Interviewer: The target is a DUF721 domain-containing protein from a Candidatus Saccharibacteria bacterium.

Target sequence: MNELSDLLKQRTPQEPPQVAALKAYVKEKYNQAIQVQTNRTHYTIVVPGAALAGRLRTESAQITEHCSLDKKLVIRIGY

Starting binder sequence: SNSEARRAEILELISFLILAEKELKRKFKEFIRKLKEGDFEDAEDTMDEIGSIEEFNRHATKEIKELLQ

The two are predicted to dock like this:
């Protein structure tokens, strides 16, 4: 039983829907888990390798529409 | 074959570099426009986008060089 953990989940903001949609998009299309960072002006996704990053860059408008992004999408490479 | 796969990956990365160069040109023009309008905060955000494109170009170039070896 982890009652404290449950209480903290209730007080902690849930993941924004746009972040969840980004993770789902890349997982569904490319079978790749990603990290998503946000700031005032951007969503940043971190992906392994230039090939996937390049493909996602070419799809940026599709991703923005599909995930209902309200900020610009930036793609970074990381492992 | 391994050689065919390497060639295909290199050509794909080159196509991404060509597209990135076009986007970079657009972003420099956007940056200049924002400076002329006095929108320094927005210009800084555009420079951050430019930086991410340059980072991509560096990684893509490195991966191409590795595939050629």
């Amino acid at each position: 039983m982890n009652e404290l953990s449950d209480l903290l989940k209730q007080r902690t903001p849930q993941e924004p829907p746009q972040v969840a949609a980004l993770k789902a998009y890349v997982k569904e299309k490319y079978n790749q888990a990603i990290q998503v960072q946000t700031n005032r002006t951007h969503y940043t996704i971190v992906v392994p390798g230039a090939a996937l990053a390049g493909r996602l860059r070419t799809e940026s408008a599709q991703i923005t529409e599909h995930c209902s992004l309200d900020k610009k999408l930036v793609i970074r490479i990381g492992y | 074959s391994n050689s065919e796969a390497r060639r295909a990956e290199i050509l794909e990365l080159i196509s991404f570099l060509i597209l990135a160069e076009k986007e970079l040109k657009r972003k420099f023009k956007e940056f200049i426009r924002k400076l002329k309008e006095g929108d320094f905060e927005d210009a800084e955000d555009t420079m951050d986008e430019i930086g991410s494109i340059e980072e991509f170009n560096r990684h893509a170039t490195k991966e191409i060089k590795e595939l050629l070896q």

Designer: Every structure and binding outcome here is a computer prediction, not a measurement.

Interviewer: What does F28Q do to the starting binder?

Designer: It is predicted to boost binding, so this mutant becomes the parent. Position 28, in the first helix, has no lasting hold on the target as either phenylalanine or glutamine. The binder's D45 gains a hydrogen bond to the target's T41, but any effect is indirect, and the contacts don't reveal how it arises.

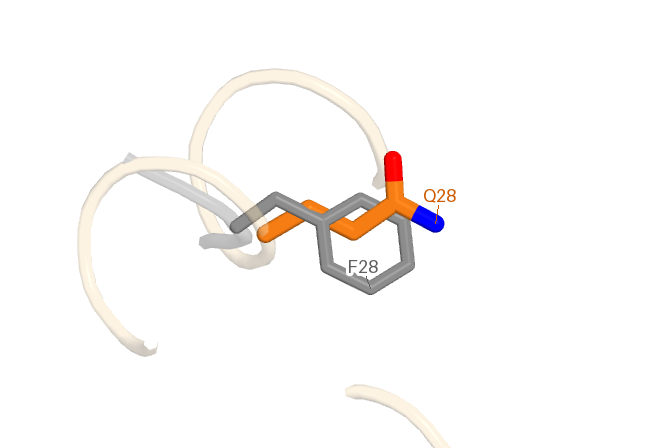
F28Q, with no target residue near enough to draw; close-ups show old side chains in gray, new ones in orange and target residues in blue. Only one of the repeated predictions is pictured each time, with dashes for its possible hydrogen bonds; some don't hold up in repeat predictions, and the text doesn't count them.

Interviewer: And L13I, in the same helix?

Designer: Predicted affinity decreases. Both side chains rest against the target's A50 and A51, but the binder's D45 loses touch with the target's T41. Isoleucine branches close to the backbone, which may suit this helical position less well.

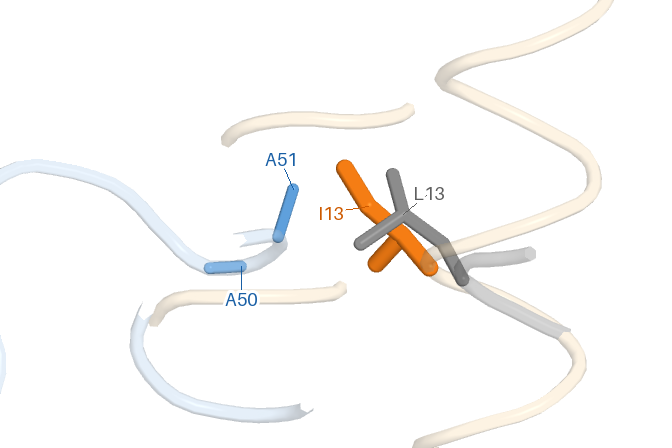
L13I beside the target's A50 and A51.

Interviewer: How about S52V with I53R, in the second helix?

Designer: That mutant is inferior by the score. Valine settles against the target's V74, which serine only grazed, while the new arginine brings positive charge near the target's R57. Repulsion is a plausible cause, though the mutations aren't separated and the binder's D45 again lets go of the target's T41.

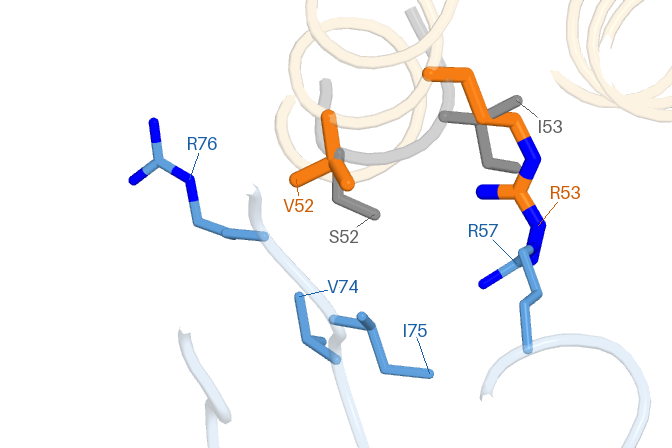
S52V and I53R with the target's R57, V74, I75 and R76.

Interviewer: What happens with E37A?

Designer: Predicted affinity is essentially unchanged, and the parent stays. Neither glutamate nor alanine at this first-helix position engages the target, so the charge appears dispensable.

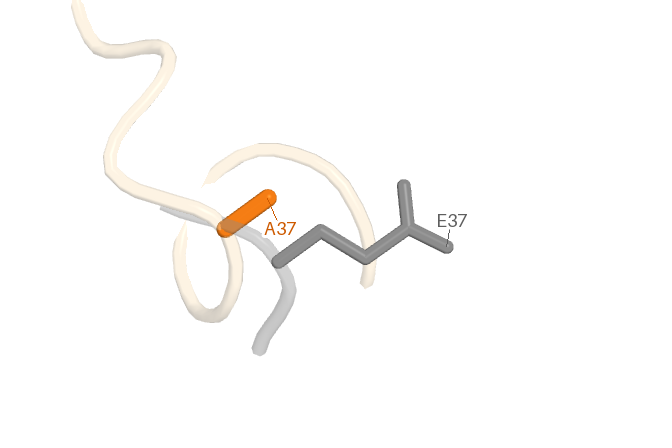
E37A, with no target residue within drawing range.

Interviewer: What about F56M?

Designer: It is predicted to bind far more weakly. In the parent, this second-helix ring lies against the target's A50, A53, G54 and R57. With methionine, the binder can't be placed reliably at all. Alanine and glycine leave a helix surface open to a broad, flat ring, and a flexible chain probably can't cover it as well.

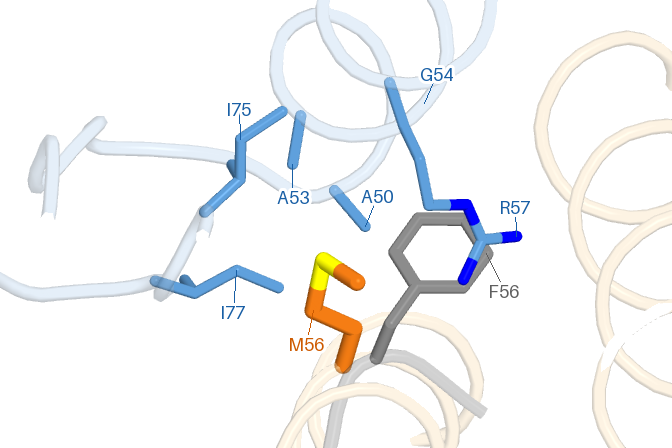
F56M with the target's A50, A53, G54, R57, I75 and I77.

Interviewer: Suppose F56Y comes together with K34E, E49L and I53W.

Designer: Predicted affinity decreases sharply. Tyrosine keeps the ring's contacts, reaches the target's I77 and hydrogen bonds to the backbone of its A50. Tryptophan leans on the target's R57, and K34E removes a positive charge near the target's K72. However, E49L trades a salt bridge with that lysine for nonpolar contact with the target's V74. The lost bridge or crowding by larger rings could be responsible; the added contacts don't rescue the mutant.

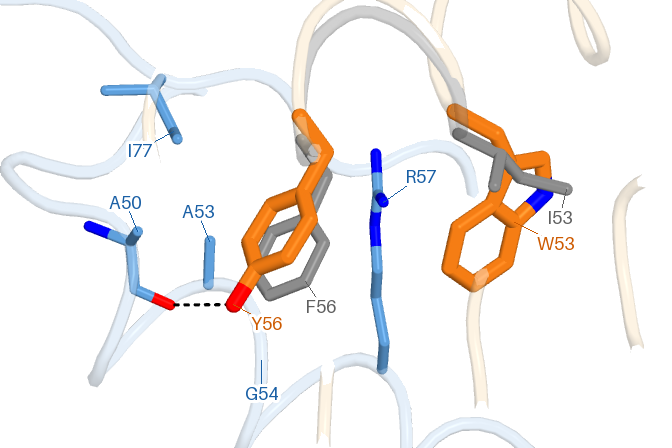
F56Y and I53W with the target's A50, A53, G54, R57 and I77.

Interviewer: How does A60P fare?

Designer: It is predicted to diminish binding greatly. Proline sits closer against the target's A50 than alanine did, and the binder's H59 picks up the target's Y79, but the binder's E55 loses its salt bridge to the target's R76. Proline lacks the backbone hydrogen a helix needs, so it probably distorts the stretch carrying the binder's F56.

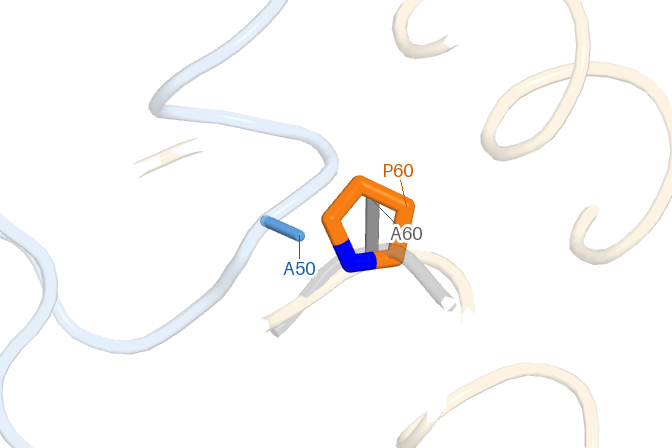
A60P next to the target's A50.

Interviewer: What comes of E30D, E49G, E55A and F56M together?

Designer: The mutant is far inferior by the score, with no dependable placement on the target. It gives up the salt bridges from the binder's E49 and E55 to the target's K72 and R76, respectively. But F56M alone already has this effect, so we learn little about the other mutations.

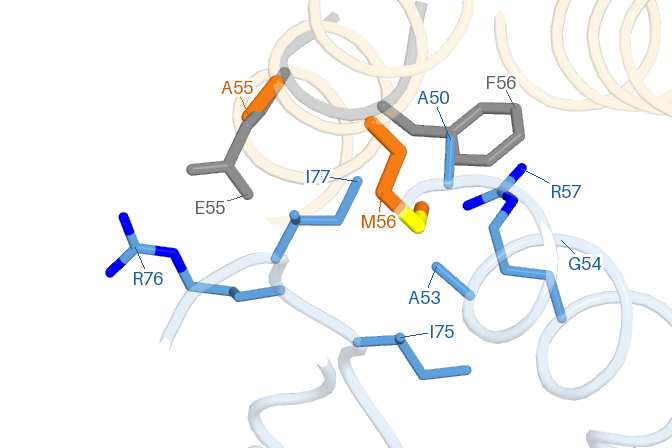
F56M and E55A laid onto the parent's pose, with the target's A50, A53, G54, R57, I75, R76 and I77.

Interviewer: And A20D, E23V, I53Q and H59Q?

Designer: This combination is predicted to bind much more weakly. Valine removes the salt bridge from binder position 23 to the target's R57, and the new aspartate doesn't replace it. The binder's Q53 hydrogen bonds to that arginine, while its Q59 keeps histidine's contact with the target's I77. The lost bridge, or a charge in place of a small alanine, may contribute, but neither is isolated.

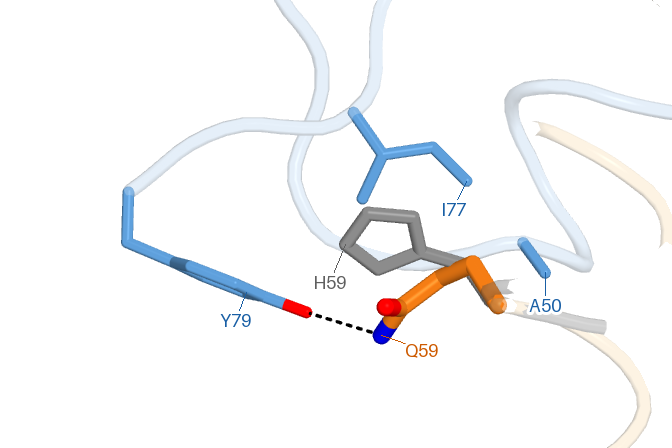
H59Q with the target's A50, I77 and Y79.

Interviewer: What if E37A is paired with D48I?

Designer: Predicted affinity increases, and both mutations enter the parent. On the second helix, aspartate only brushed the target's H42, whereas isoleucine nestles against this strand residue. Since E37A alone made little difference, D48I probably supplies the gain, by offering the histidine ring a nonpolar surface.

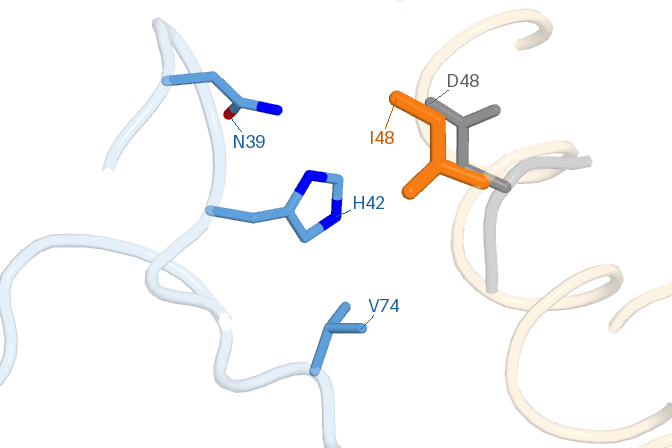
D48I with the target's N39, H42 and V74.

Interviewer: From that parent, what do E23D, K27L, S52N and E66R do?

Designer: They are predicted to diminish binding. Aspartate keeps the bridge to the target's R57, leucine removes a positive charge near its K72, and the new arginine stays clear of the target. Asparagine meets the target's V74 and hydrogen bonds to the backbone of its I75. Meanwhile, the binder's E55 and E63 lose hydrogen bonds to the target's backbone at I77 and A50. A larger residue at 52 may shift the helix, though that is only one candidate.

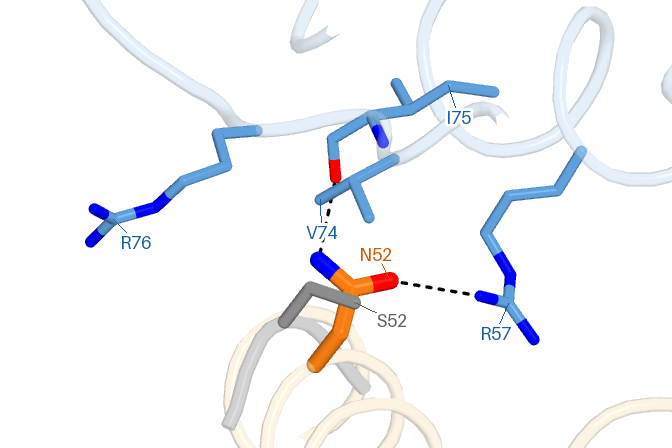
S52N with the target's R57, V74, I75 and R76.

Interviewer: And E23D with L19K?

Designer: The mutant is about level by the score, so neither is kept. The shorter acid still pairs with the target's R57, and lysine, like leucine, only skims its T58. The binder's F16 slips off that threonine without evident cost.

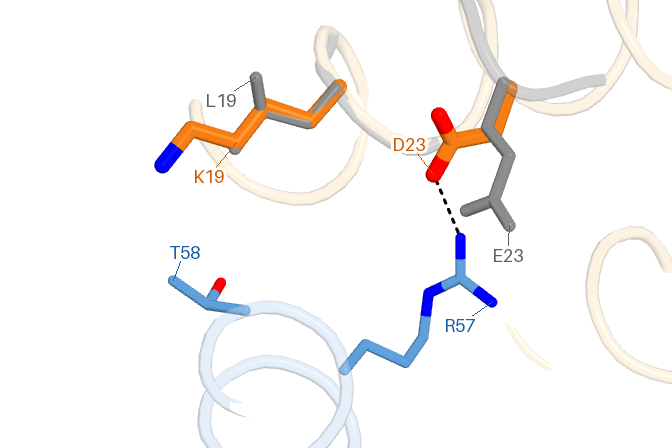
E23D and L19K with the target's R57 and T58.

Interviewer: What is the result of E12L with I53Q?

Designer: It is predicted to bind more weakly. Leucine, on the first helix, gives up a salt bridge with the target's R55 and hardly reaches the target. The new glutamine and the binder's S52 hydrogen bond to the target's R57, which loses its bridge to the binder's E23. That rearrangement may be a poor exchange, but the two mutations can't be judged separately.

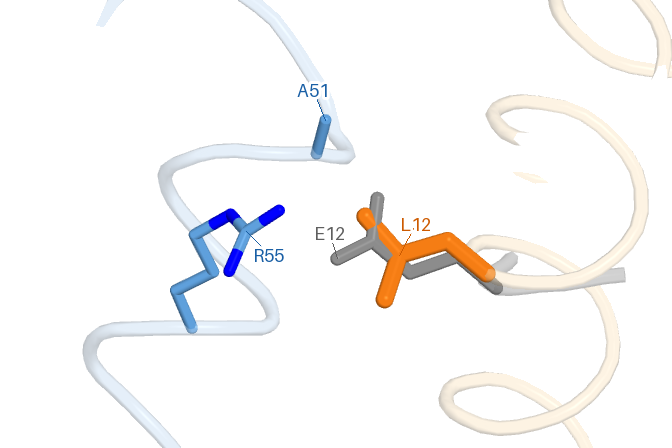
E12L with the target's A51 and R55.

Interviewer: How about E12V, L13F, T46V and S52A?

Designer: This mutant is superior by the score and becomes the parent. Phenylalanine takes over leucine's place against the target's A50 and A51, perhaps covering them more broadly. Alanine, which favors helices, sits lightly beside the target's V74, I75 and R76. Neither valine engages the target, so the salt bridge from binder position 12 is evidently not essential. No single mutation can take the credit.

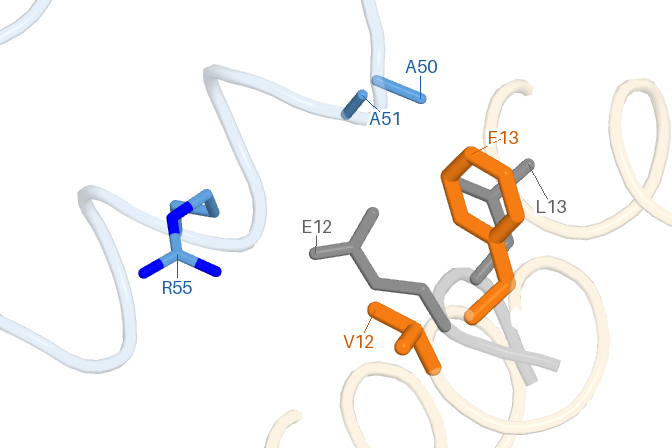
L13F and E12V with the target's A50, A51 and R55.

Interviewer: What follows from F13M and E41T?

Designer: Predicted affinity holds roughly steady, and the parent is retained. Methionine covers the same two target alanines, and threonine, like glutamate, is only marginally in touch with the target's R40. Unlike position 56, binder position 13 seems not to need a ring.

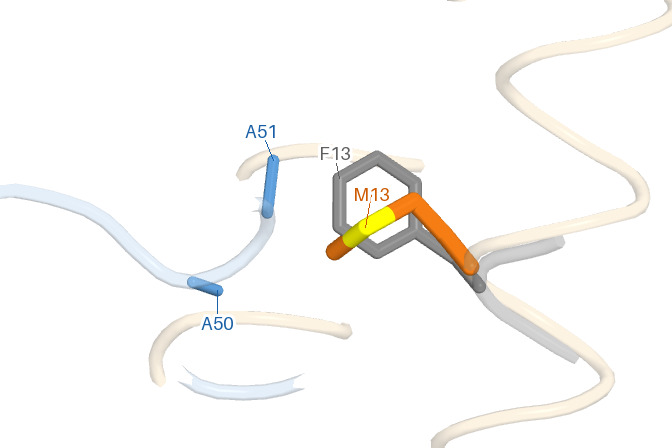
F13M against the target's A50 and A51.

Interviewer: Take F13L, F16H, I48E and H59R.

Designer: Predicted affinity decreases steeply. Leucine keeps position 13's contacts. The binder's F16 spanned the target's G54, R55 and T58, whereas histidine rests only on the glycine and hydrogen bonds to the arginine's backbone. Glutamate still meets the target's H42, and the new arginine reaches its I77 and Y79, but the binder's E49 and E55 lose hydrogen bonds. Making nonpolar positions 16 and 48 polar is a likely cost, though unproven.

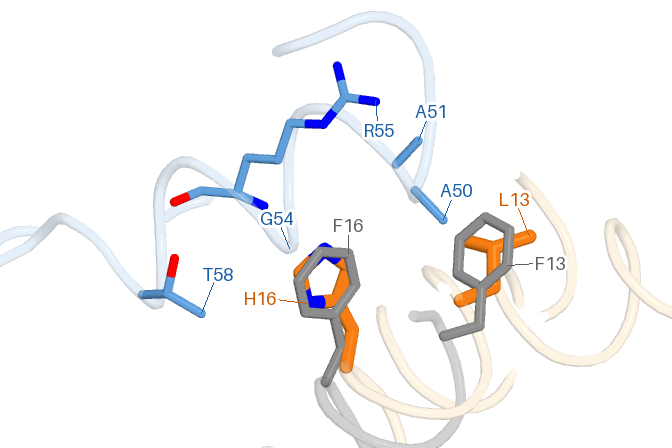
F16H and F13L with the target's A50, A51, G54, R55 and T58.

Interviewer: What about E23Y, K27Q, E55Y and A60W?

Designer: They are predicted to diminish binding severely, and no trustworthy arrangement of the complex emerges. In the parent, the binder's E55 forms a salt bridge with the target's R76 and a hydrogen bond to the backbone of its I77. Tyrosine can't supply that charge, and tryptophan may not fit where alanine sat near the target's A50. Both explanations are conjecture.

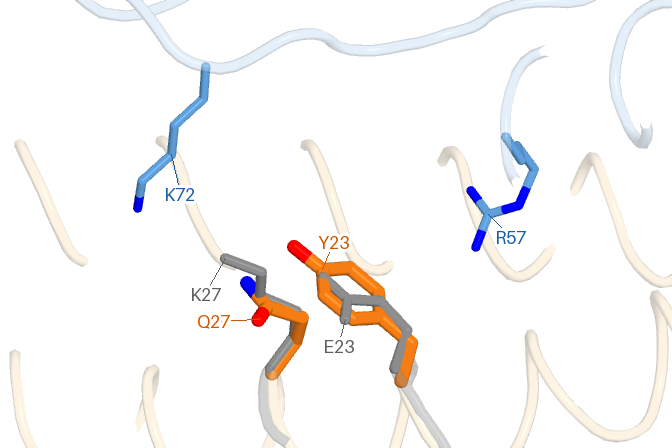
E23Y and K27Q laid onto the parent's pose, with the target's R57 and K72.

Interviewer: And L19K with D42E?

Designer: The mutant is predicted to bind about as tightly as the parent, and isn't adopted. Lysine again only skims the target's T58. The binder's residue 42 drifts from the target's R40 as its neighbor E41 moves in. Both mutated positions appear peripheral.

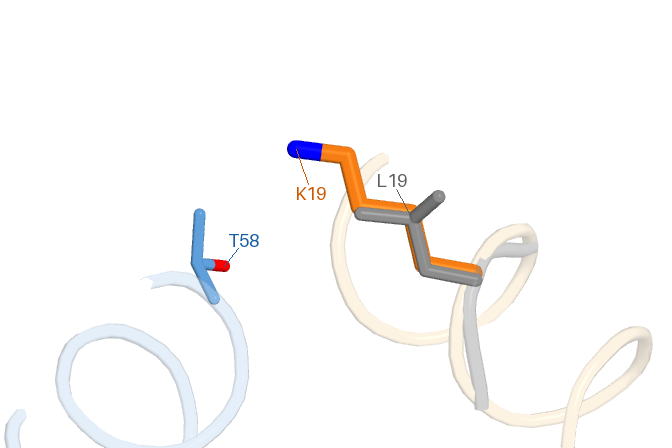
L19K near the target's T58.

Interviewer: Which design comes out best overall?

Designer: The one carrying E12V, L13F, F28Q, E37A, T46V, D48I and S52A. It is far superior to the start by the score, with a confidently predicted interface.

Its sequence: SNSEARRAEILVFISFLILAEKELKRKQKEFIRKLKAGDFEDAEDVMIEIGAIEEFNRHATKEIKELLQ

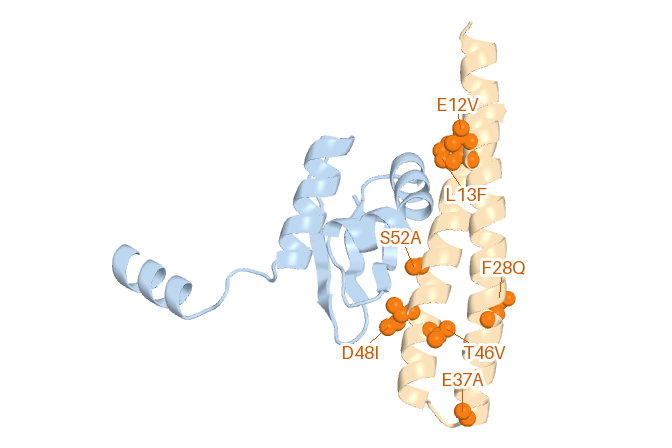
The final complex, with the target in pale blue, the binder in pale orange and side chains that differ from the start as orange spheres.

Interviewer: So what does this target want from a binder?

Designer: The predictions favor nonpolar cover for the target's helix around A50 to T58. Phenylalanine at binder position 56 has the clearest support, joined by F16 and by phenylalanine or methionine at 13. Along the target's strands, they favor isoleucine at binder position 48 against H42, and retain the binder's H59 against I77. Small alanines occupy binder positions 52 and 60.

Around that core, the best design offers acids to the target's basic residues: D45 to R40, E30 and E49 to K72, and E55 to R76, although their individual worth isn't isolated.

The predictions disfavor methionine at binder position 56, isoleucine at 13 and proline at 60. More tentatively, since these changes only come in combinations, avoid enlarging 52, replacing I53, or putting polar side chains at 16 and 48. An extra hydrogen bond is no guarantee of tighter predicted binding, especially when existing contacts are lost with it.